# Substitutions in a minibinder against a heme-degrading domain protein

The surface this binder covers is built mostly from helices and loops, with aromatic and aliphatic side chains lying among charged ones. It belongs to a heme-degrading domain-containing protein from Bacillota. Every structure and binding outcome here is computed, and none has been measured.

Target sequence: MENYYNYFVNKGNHPNKLDILKEEHKYIFEYFNLQTAALIMDKIIDEAKYYNRPFAARIVYNNKIIRQCFVNSYNEESIKWLGRKERVCLETKHSSYFIFLDNIDTHNYNQMIFDEEYGLCGGSFPIFIKGVPAGAITVTGLRPHEDHQVIVKALEKLF

Starting binder, 63 residues: MKLYIMRAIIQYNGGLEPDENSQQEFFEKAKENGYVDESDKEEVEELFKEIDWKDDEFLKKFF

Folding the sequences together gives this model.
Amino acid sequence: MENYYNYFVNKGNHPNKLDILKEEHKYIFEYFNLQTAALIMDKIIDEAKYYNRPFAARIVYNNKIIRQCFVNSYNEESIKWLGRKERVCLETKHSSYFIFLDNIDTHNYNQMIFDEEYGLCGGSFPIFIKGVPAGAITVTGLRPHEDHQVIVKALEKLF
Amino acid sequence: MKLYIMRAIIQYNGGLEPDENSQQEFFEKAKENGYVDESDKEEVEELFKEIDWKDDEFLKKFF
């Protein structure tokens, strides 16, 4: 019947959260340095340009922002949203998209949805190095599931 | 209160339009966690009616 998109889904229904979890287990780094972060950011920018929309991204490693970019505009609201999504990712050790999907049926993260400092939506992805959490890759400016996909597409090109 | 309760409604329902049972469930969970009380019930019901679940520009204001 009707095949439609909305702000949170690509084709009518949410993806299976277990498929998102598989992405998280697949994209675990053996090595990570500042050159790795630069390559990730370059691939994110390449992927995002096809959307032709304002876009912001940042990479946090060891509690420091080591890369940040703004494409087509600087916006204080984008900085806040980078922080909101990133906080979900850093605290849970999962992508913010996984946590968004998980909360739909478990409601284990309702404390976060009532707190302005969190953003339960796609767009932040954890950095694990040899299985140890080390940071997050965060993007904003597209629909939340598109933000997530931009990160995954960038990682796919490095793995 | 109004702004972040509306964002919470949207996030609780996964960005998809809820049925009446889901709306009541949200209200009870918000009450259990101390974010609203029974006197807020009509206001919360009105917030559900204000959400345009199919309008990207509306939803973008919250995300």
């Amino acid at each position: 019947m009707e095949n439609y998109y909305n702000y949170f889904v690509n084709k009518g229904n949410h993806p299976n959260k277990l498929d998102i979890l598989k992405e998280e287990h697949k994209y675990i780094f053996e090595y990570f340095n500042l050159q790795t972060a630069a390559l990730i950011m370059d691939k994110i920018i390449d992927e995002a340009k096809y959307y032709n929309r304002p876009f912001a991204a940042r990479i946090v490693y060891n509690n420091k922002i080591i890369r940040q970019c703004f494409v087509n505009s600087y916006n204080e609201e984008s900085i806040k949203w980078l922080g909101r999504k990133e906080r979900v990712c850093l605290e849970t050790k999962h992508s913010s998209y996984f946590i968004f999907l998980d909360n739909i049926d478990t409601h284990n993260y309702n404390q976060m949805i009532f707190d302005e400092e969190y953003g339960l939506c796609g767009g932040s992805f954890p950095i694990f190095i040899k299985g140890v959490p080390a940071g997050a890759i965060t993007v904003t400016g597209l629909r939340p599931h598109e933000d997530h996909q931009v990160i995954v597409k960038a990682l796919e090109k490095l793995f | 209160m109004k702004l972040y309760i509306m964002r919470a409604i949207i996030q609780y329902n996964g960005g998809l339009e809820p049925d009446e049972n889901s709306q009541q469930e949200f209200f009870e969970k918000a009450k259990e966690n101390g974010y609203v009380d029974e006197s807020d019930k009509e206001e919360v019901e009105e917030l559900f009616k204000e959400i345009d679940w199919k309008d990207d520009e509306f939803l973008k204001k919250f995300f």

Each candidate makes substitutions in the working design, the best binder so far, and replaces it only if predicted to bind better.

## R7K+E25F+K29V

Is R7K+E25F+K29V predicted to be affinity-enhancing, affinity-reducing or neutral? Affinity-reducing. Binder K7 keeps the arginine's contact with target W81 and hydrogen-bonds to the target's I113 backbone. Binder F25 settles against target H107, and V29 against target N110 and F114. However, the binder shifts and its I10, Q11 and Y12 lose packing, which may outweigh those gains.

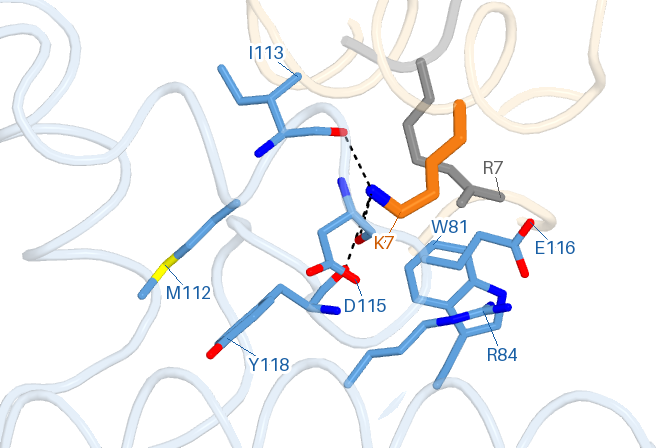
R7K near target W81, R84 and I113, with the old side chain gray, the new one orange and target residues blue. Here and below, any dashes link polar atoms that lie close in one sampled model; the description keeps to bonds found in a majority of the models.

## I10L+A30I

Any predicted binding penalty from I10L+A30I? Yes, a penalty. Binder I10 rests on target F8, whereas the differently branched leucine finds no stable partner. I30 meets target F114 as alanine does, so its extra bulk seems to offer little compensation.

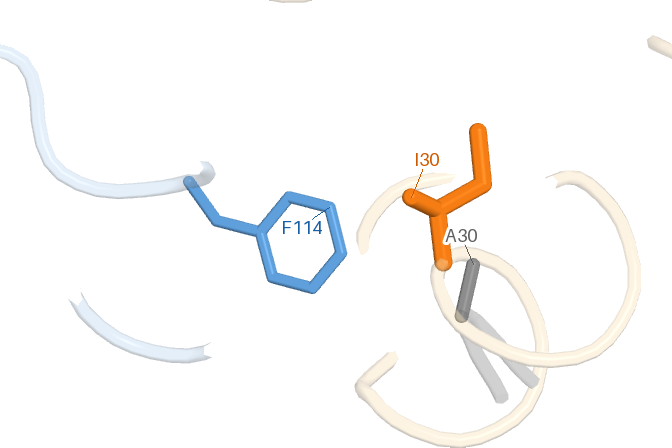
A30I beside target F114.

## R7K+Y12L+D56M

Is R7K+Y12L+D56M neutral for modelled binding? No, it's detrimental. Binder L12 gives up tyrosine's hydrogen bond to target H107 and its packing against H107, N110 and I113. In a shifted pose, binder M56 touches target R53, L142 and R143 but cannot form aspartate's salt bridge to R143. Either loss could matter.

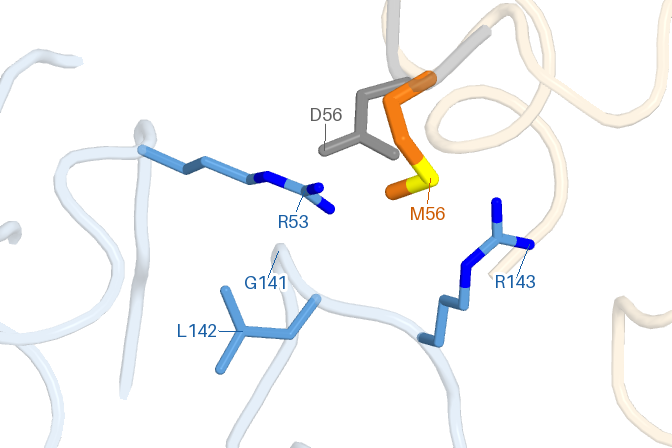
D56M near target R53, L142 and R143, with the old binder overlaid on the new pose.

## Q11G+L59F

How does Q11G+L59F classify for predicted affinity? As affinity-reducing. Glycine removes the binder side chain that lies against target I113 and L120 and hydrogen-bonds to the L120 backbone. Binder F59 reaches target F8 as well as Y7, apparently too little in return.

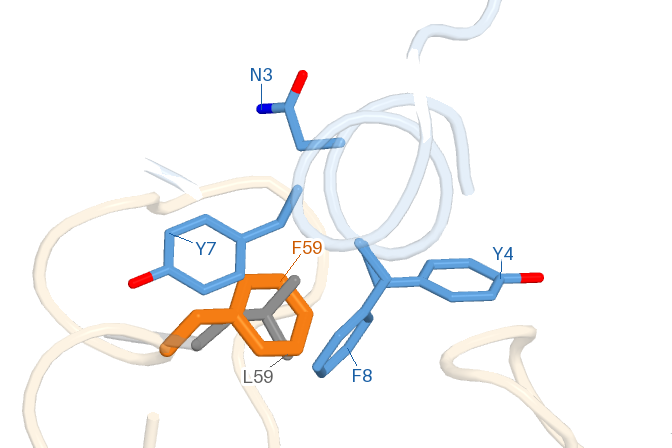
L59F beside target Y7 and F8.

## D56W+K60L

Does D56W+K60L carry a computed binding penalty? It does. The binder repositions, placing W56 on target H14 and F100, and L60 on target W81 and C121. Both positions leave target Y7, and the salt bridge to target R143 disappears. The new hydrophobic contacts may not repay those losses.

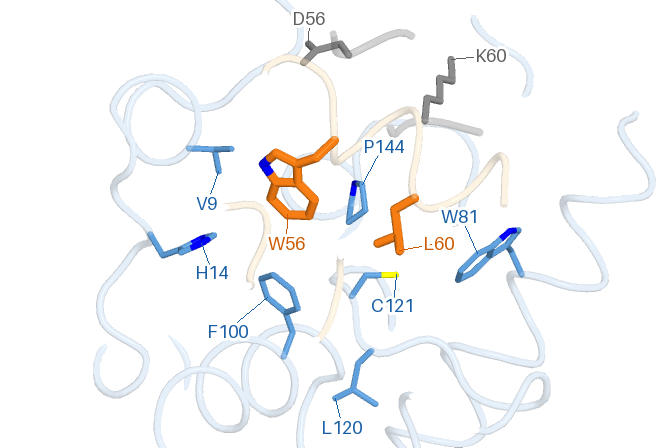
D56W+K60L near target H14, W81, F100 and C121, with the old binder overlaid on the new pose.

## I5V+F26Y

Is I5V+F26Y a neutral change as far as predicted binding goes? No, it's detrimental. Binder position 5 has no lasting target contact either way, and either ring at 26 meets target F114. Elsewhere, binder A8 leaves target I113 and binder D56 loses its hydrogen bond to target Y7, for no obvious reason.

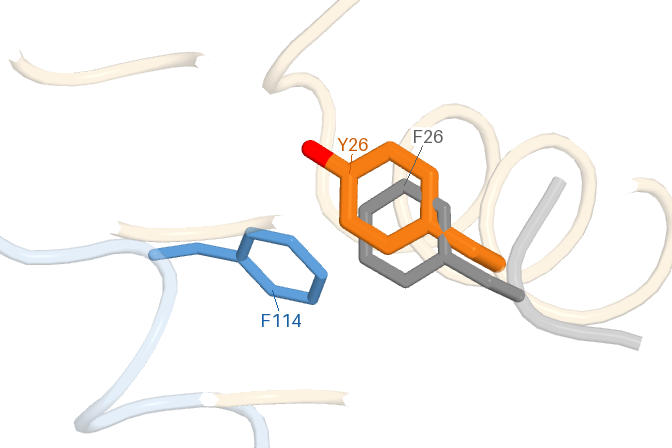
F26Y beside target F114.

## K29A+N33Y

Should K29A+N33Y be expected to enhance affinity, reduce it or leave it alone? To enhance it, and this candidate becomes the working design. Unlike the asparagine, binder Y33 lies against target N110, Q111 and F114 and hydrogen-bonds to the Q111 backbone. Binder K29 only grazes target N110, while A29 contacts F114. A small side chain and a ring one helical turn apart plausibly fit together around F114. The pose also shifts, changing other residues' partners.

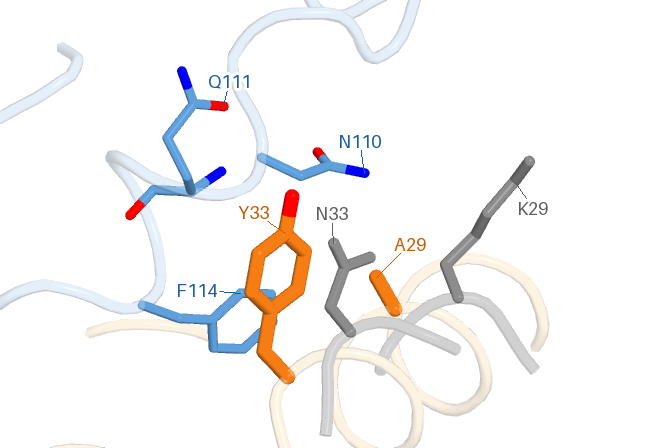
K29A+N33Y beside target N110, Q111 and F114.

## G14I+L59K

Any modelled binding penalty from G14I+L59K? Yes, a large one. Binder G14 and L59 only brush the target, and the candidate cannot be placed reliably, so contacts give no explanation. The loop may need glycine's flexibility, or lysine may be unwelcome near target R143.

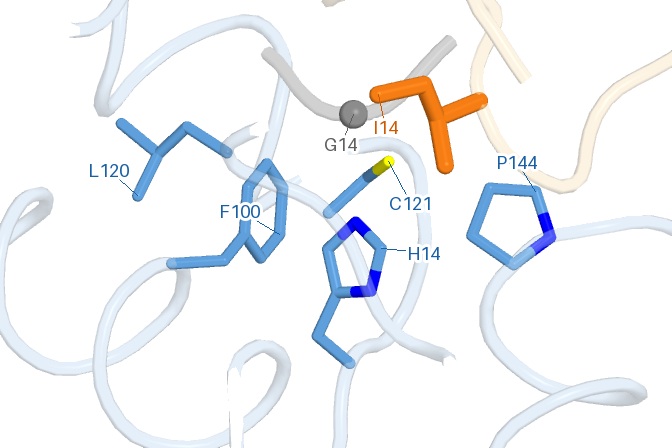
G14I near target H14, F100 and P144.

## R7E+L16S+K60R

Is R7E+L16S+K60R neutral for computed binding? No, it's harmful. Binder E7 turns a like-charge pairing with target R84 into a salt bridge, and R60 adds a bridge to target E146. But serine loses leucine's packing on target G12, N13 and H14, and the binder's own N13 stops hydrogen-bonding to H14. That loop contact may be worth more than the charge pairs.

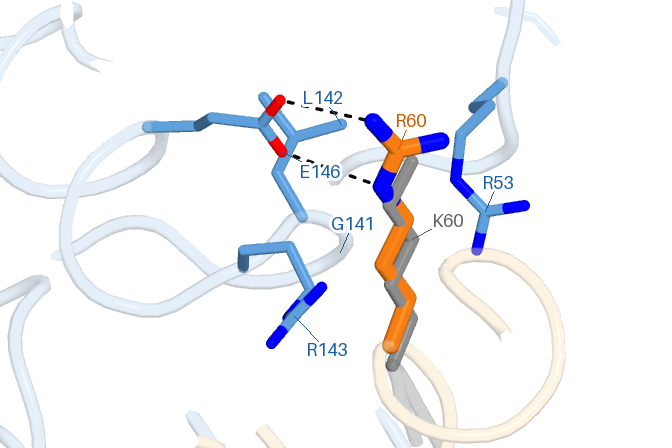
K60R near target R53, R143 and E146.

## F26M+D56N+L59V

Which way, if any, does F26M+D56N+L59V move predicted affinity? Sharply down. No dependable pose emerges, so the cause is uncertain. The substitutions remove an aromatic partner of target F114 and the negative charge paired with target R143, both plausible costs.

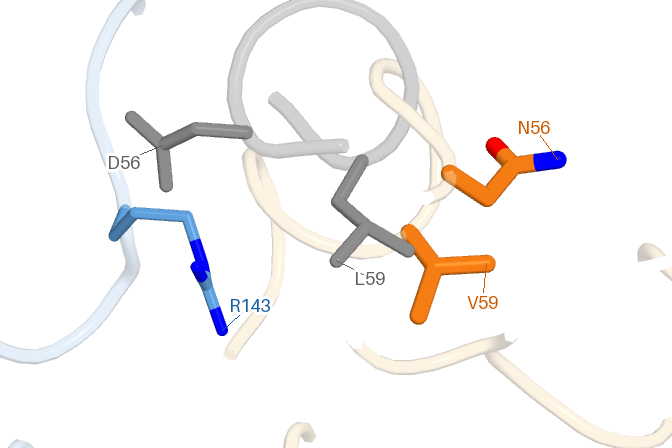
D56N+L59V near target R143, with the candidate overlaid on the earlier design's pose.

## R7Y+E57K

Is a binding penalty expected from R7Y+E57K? Yes, a heavy one. Binder Y7 stays on target W81 and hydrogen-bonds to the target's L120 backbone, but loses arginine's contact with target E116. Reversing the charge at binder position 57 removes its salt bridge to target R53, which probably contributes.

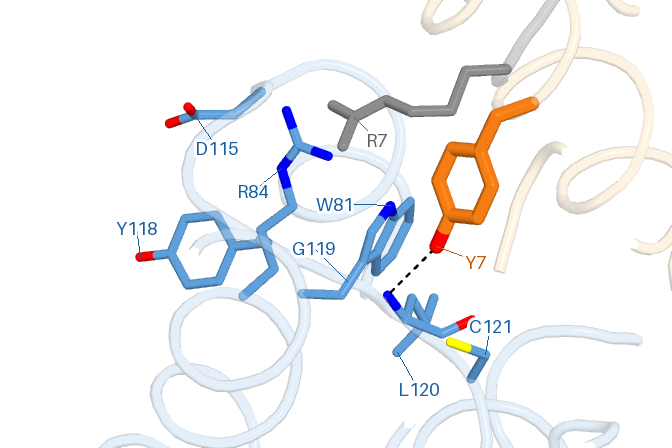
R7Y near target W81, R84 and L120.

## K54N+F62Y

Is K54N+F62Y neutral for predicted binding? No, it's beneficial, and both substitutions join the working design. Binder position 54 has no steady target partner before or after, and either ring at 62 only skims target W81. The contacts do not explain the gain.

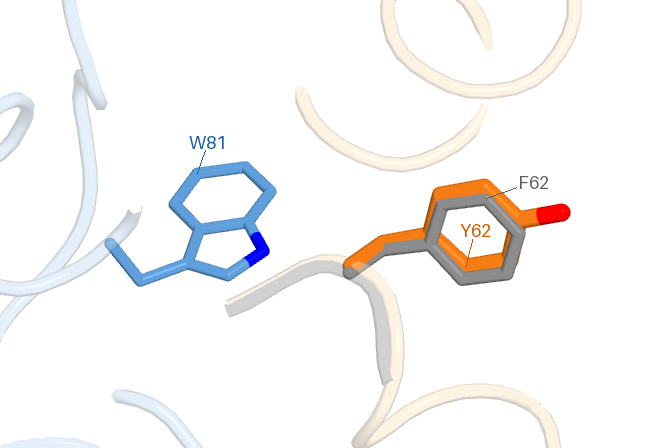
F62Y near target W81.

## I9M+F63M

Is I9M+F63M modelled as affinity-enhancing, affinity-reducing or neutral? Strongly affinity-reducing. Binder position 9 stays out of the interface. M63 keeps target C121 and P144 and adds F100, but its backbone loses hydrogen bonds to target K85 and T140 as the pose shifts. A rigid ring may seat the binder's end better than a flexible chain.

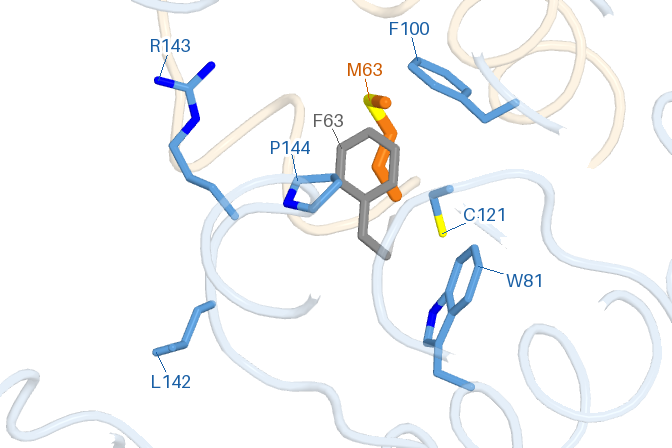
F63M among target F100, C121 and P144.

## R7Y+Q11Y+A30F

Any computed binding penalty from R7Y+Q11Y+A30F? Yes, a severe one. In the working design, R7 and Q11 lie against target W81, and A30 against target F114. Bulky rings may crowd these sites, though the candidate has no trustworthy pose to show it.

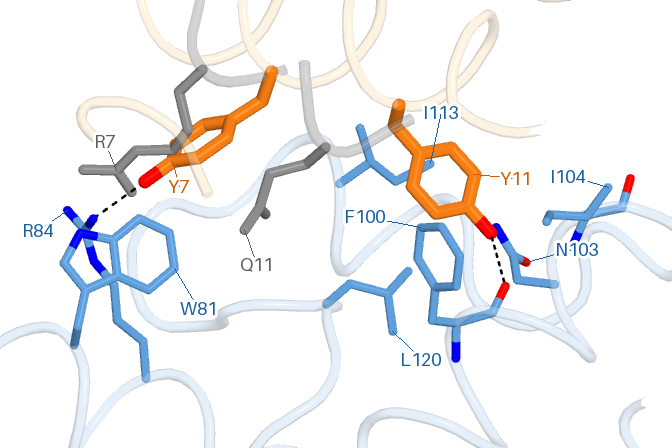
R7Y+Q11Y near target W81, R84, I113 and L120.

## I10V+F63M

Does I10V+F63M leave predicted binding unchanged? No, it's highly detrimental. Binder position 10 now lacks a stable target contact with either residue. M63 touches target F100 and P144 but loses C121 and the hydrogen bonds to K85 and T140. This repeated large drop casts suspicion on F63M, although it is never tested alone.

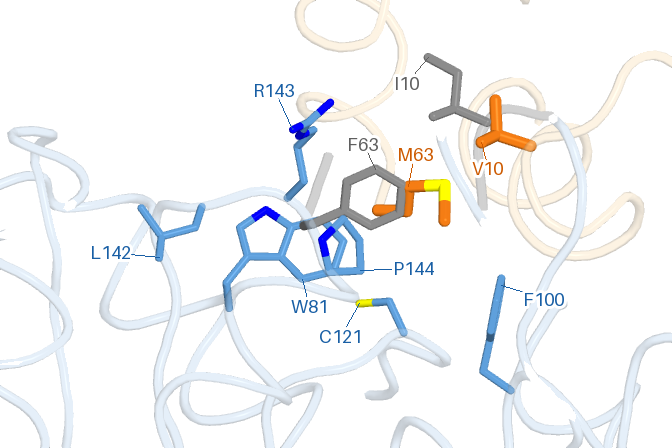
I10V+F63M with target W81, F100, C121 and P144.

## A8V+L16H+Y33H

How does A8V+L16H+Y33H classify for expected affinity? As strongly affinity-reducing. Binder V8 and H33 keep their predecessors' partners, but H16 leaves the target's G12, N13 and H14. The binder moves, and its R7 loses hold of target E116. As with L16S, losing leucine's fit against the loop is a possible cause.

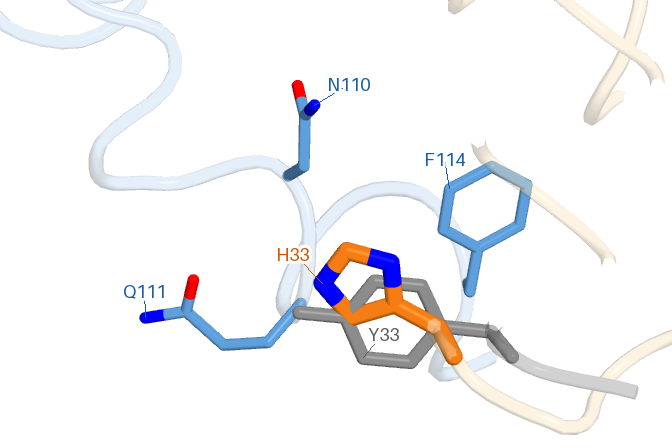
Y33H beside target N110, Q111 and F114.

## Y4F+Y35V+K60L

Any predicted binding penalty from Y4F+Y35V+K60L? None; it's a bonus, and all three substitutions are kept. In a shifted pose, binder F4 reaches target F114 and D115 as well as E116. V35 still touches target F114, without tyrosine's hydrogen bond to its backbone. L60 retains only target L142 as a partner and removes a positive charge near target R53. Broader packing and less repulsion may both help, but K60L also appears in a losing candidate with D56W, so it guarantees nothing.

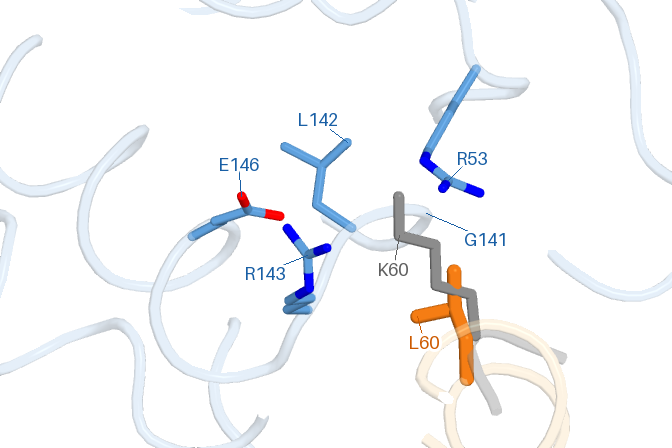
K60L near target R53, L142 and R143.

## What this target wants from a binder

The best design carries Y4F+K29A+N33Y+Y35V+K54N+K60L+F62Y. It is predicted to bind far better than the start, with a confidently modelled interface.

Final sequence: MKLFIMRAIIQYNGGLEPDENSQQEFFEAAKEYGVVDESDKEEVEELFKEIDWNDDEFLLKYF

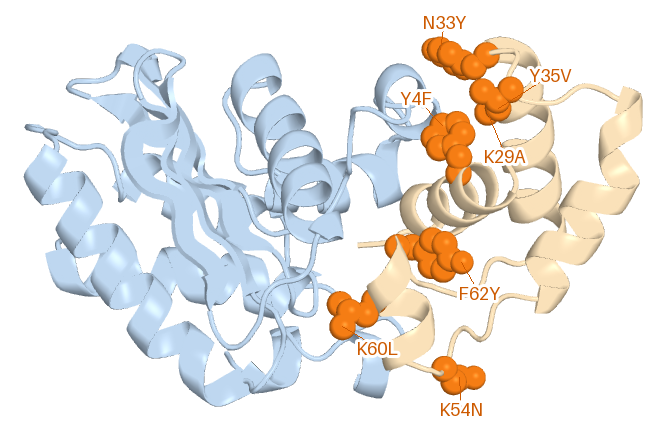
The final complex, with the target pale blue, the binder pale orange and side chains that differ from the start as orange spheres.

The predictions favor a hydrophobic cradle around target F114: rings at binder positions 4, 26 and 33, small alanines at 8, 29 and 30, and valine at 35. Nearby, binder R7 spans target W81 and E116, Q11 hydrogen-bonds to the target's L120 backbone, and Y12 covers target H107 and I113.

They also favor binder G14 and L16 at the target's H14 loop, and the ring of binder F63 against target F8, F100, C121 and P144. The target's basic R143 and R53 pair with acidic binder D56 and E57, while binder L59 and L60 meet target F8 and L142.

The predictions disfavor removing those acids, replacing binder R7, L16 or F63, and adding bulk at binder positions 14 or 30. Because every candidate combines substitutions, these preferences remain inferences about individual positions.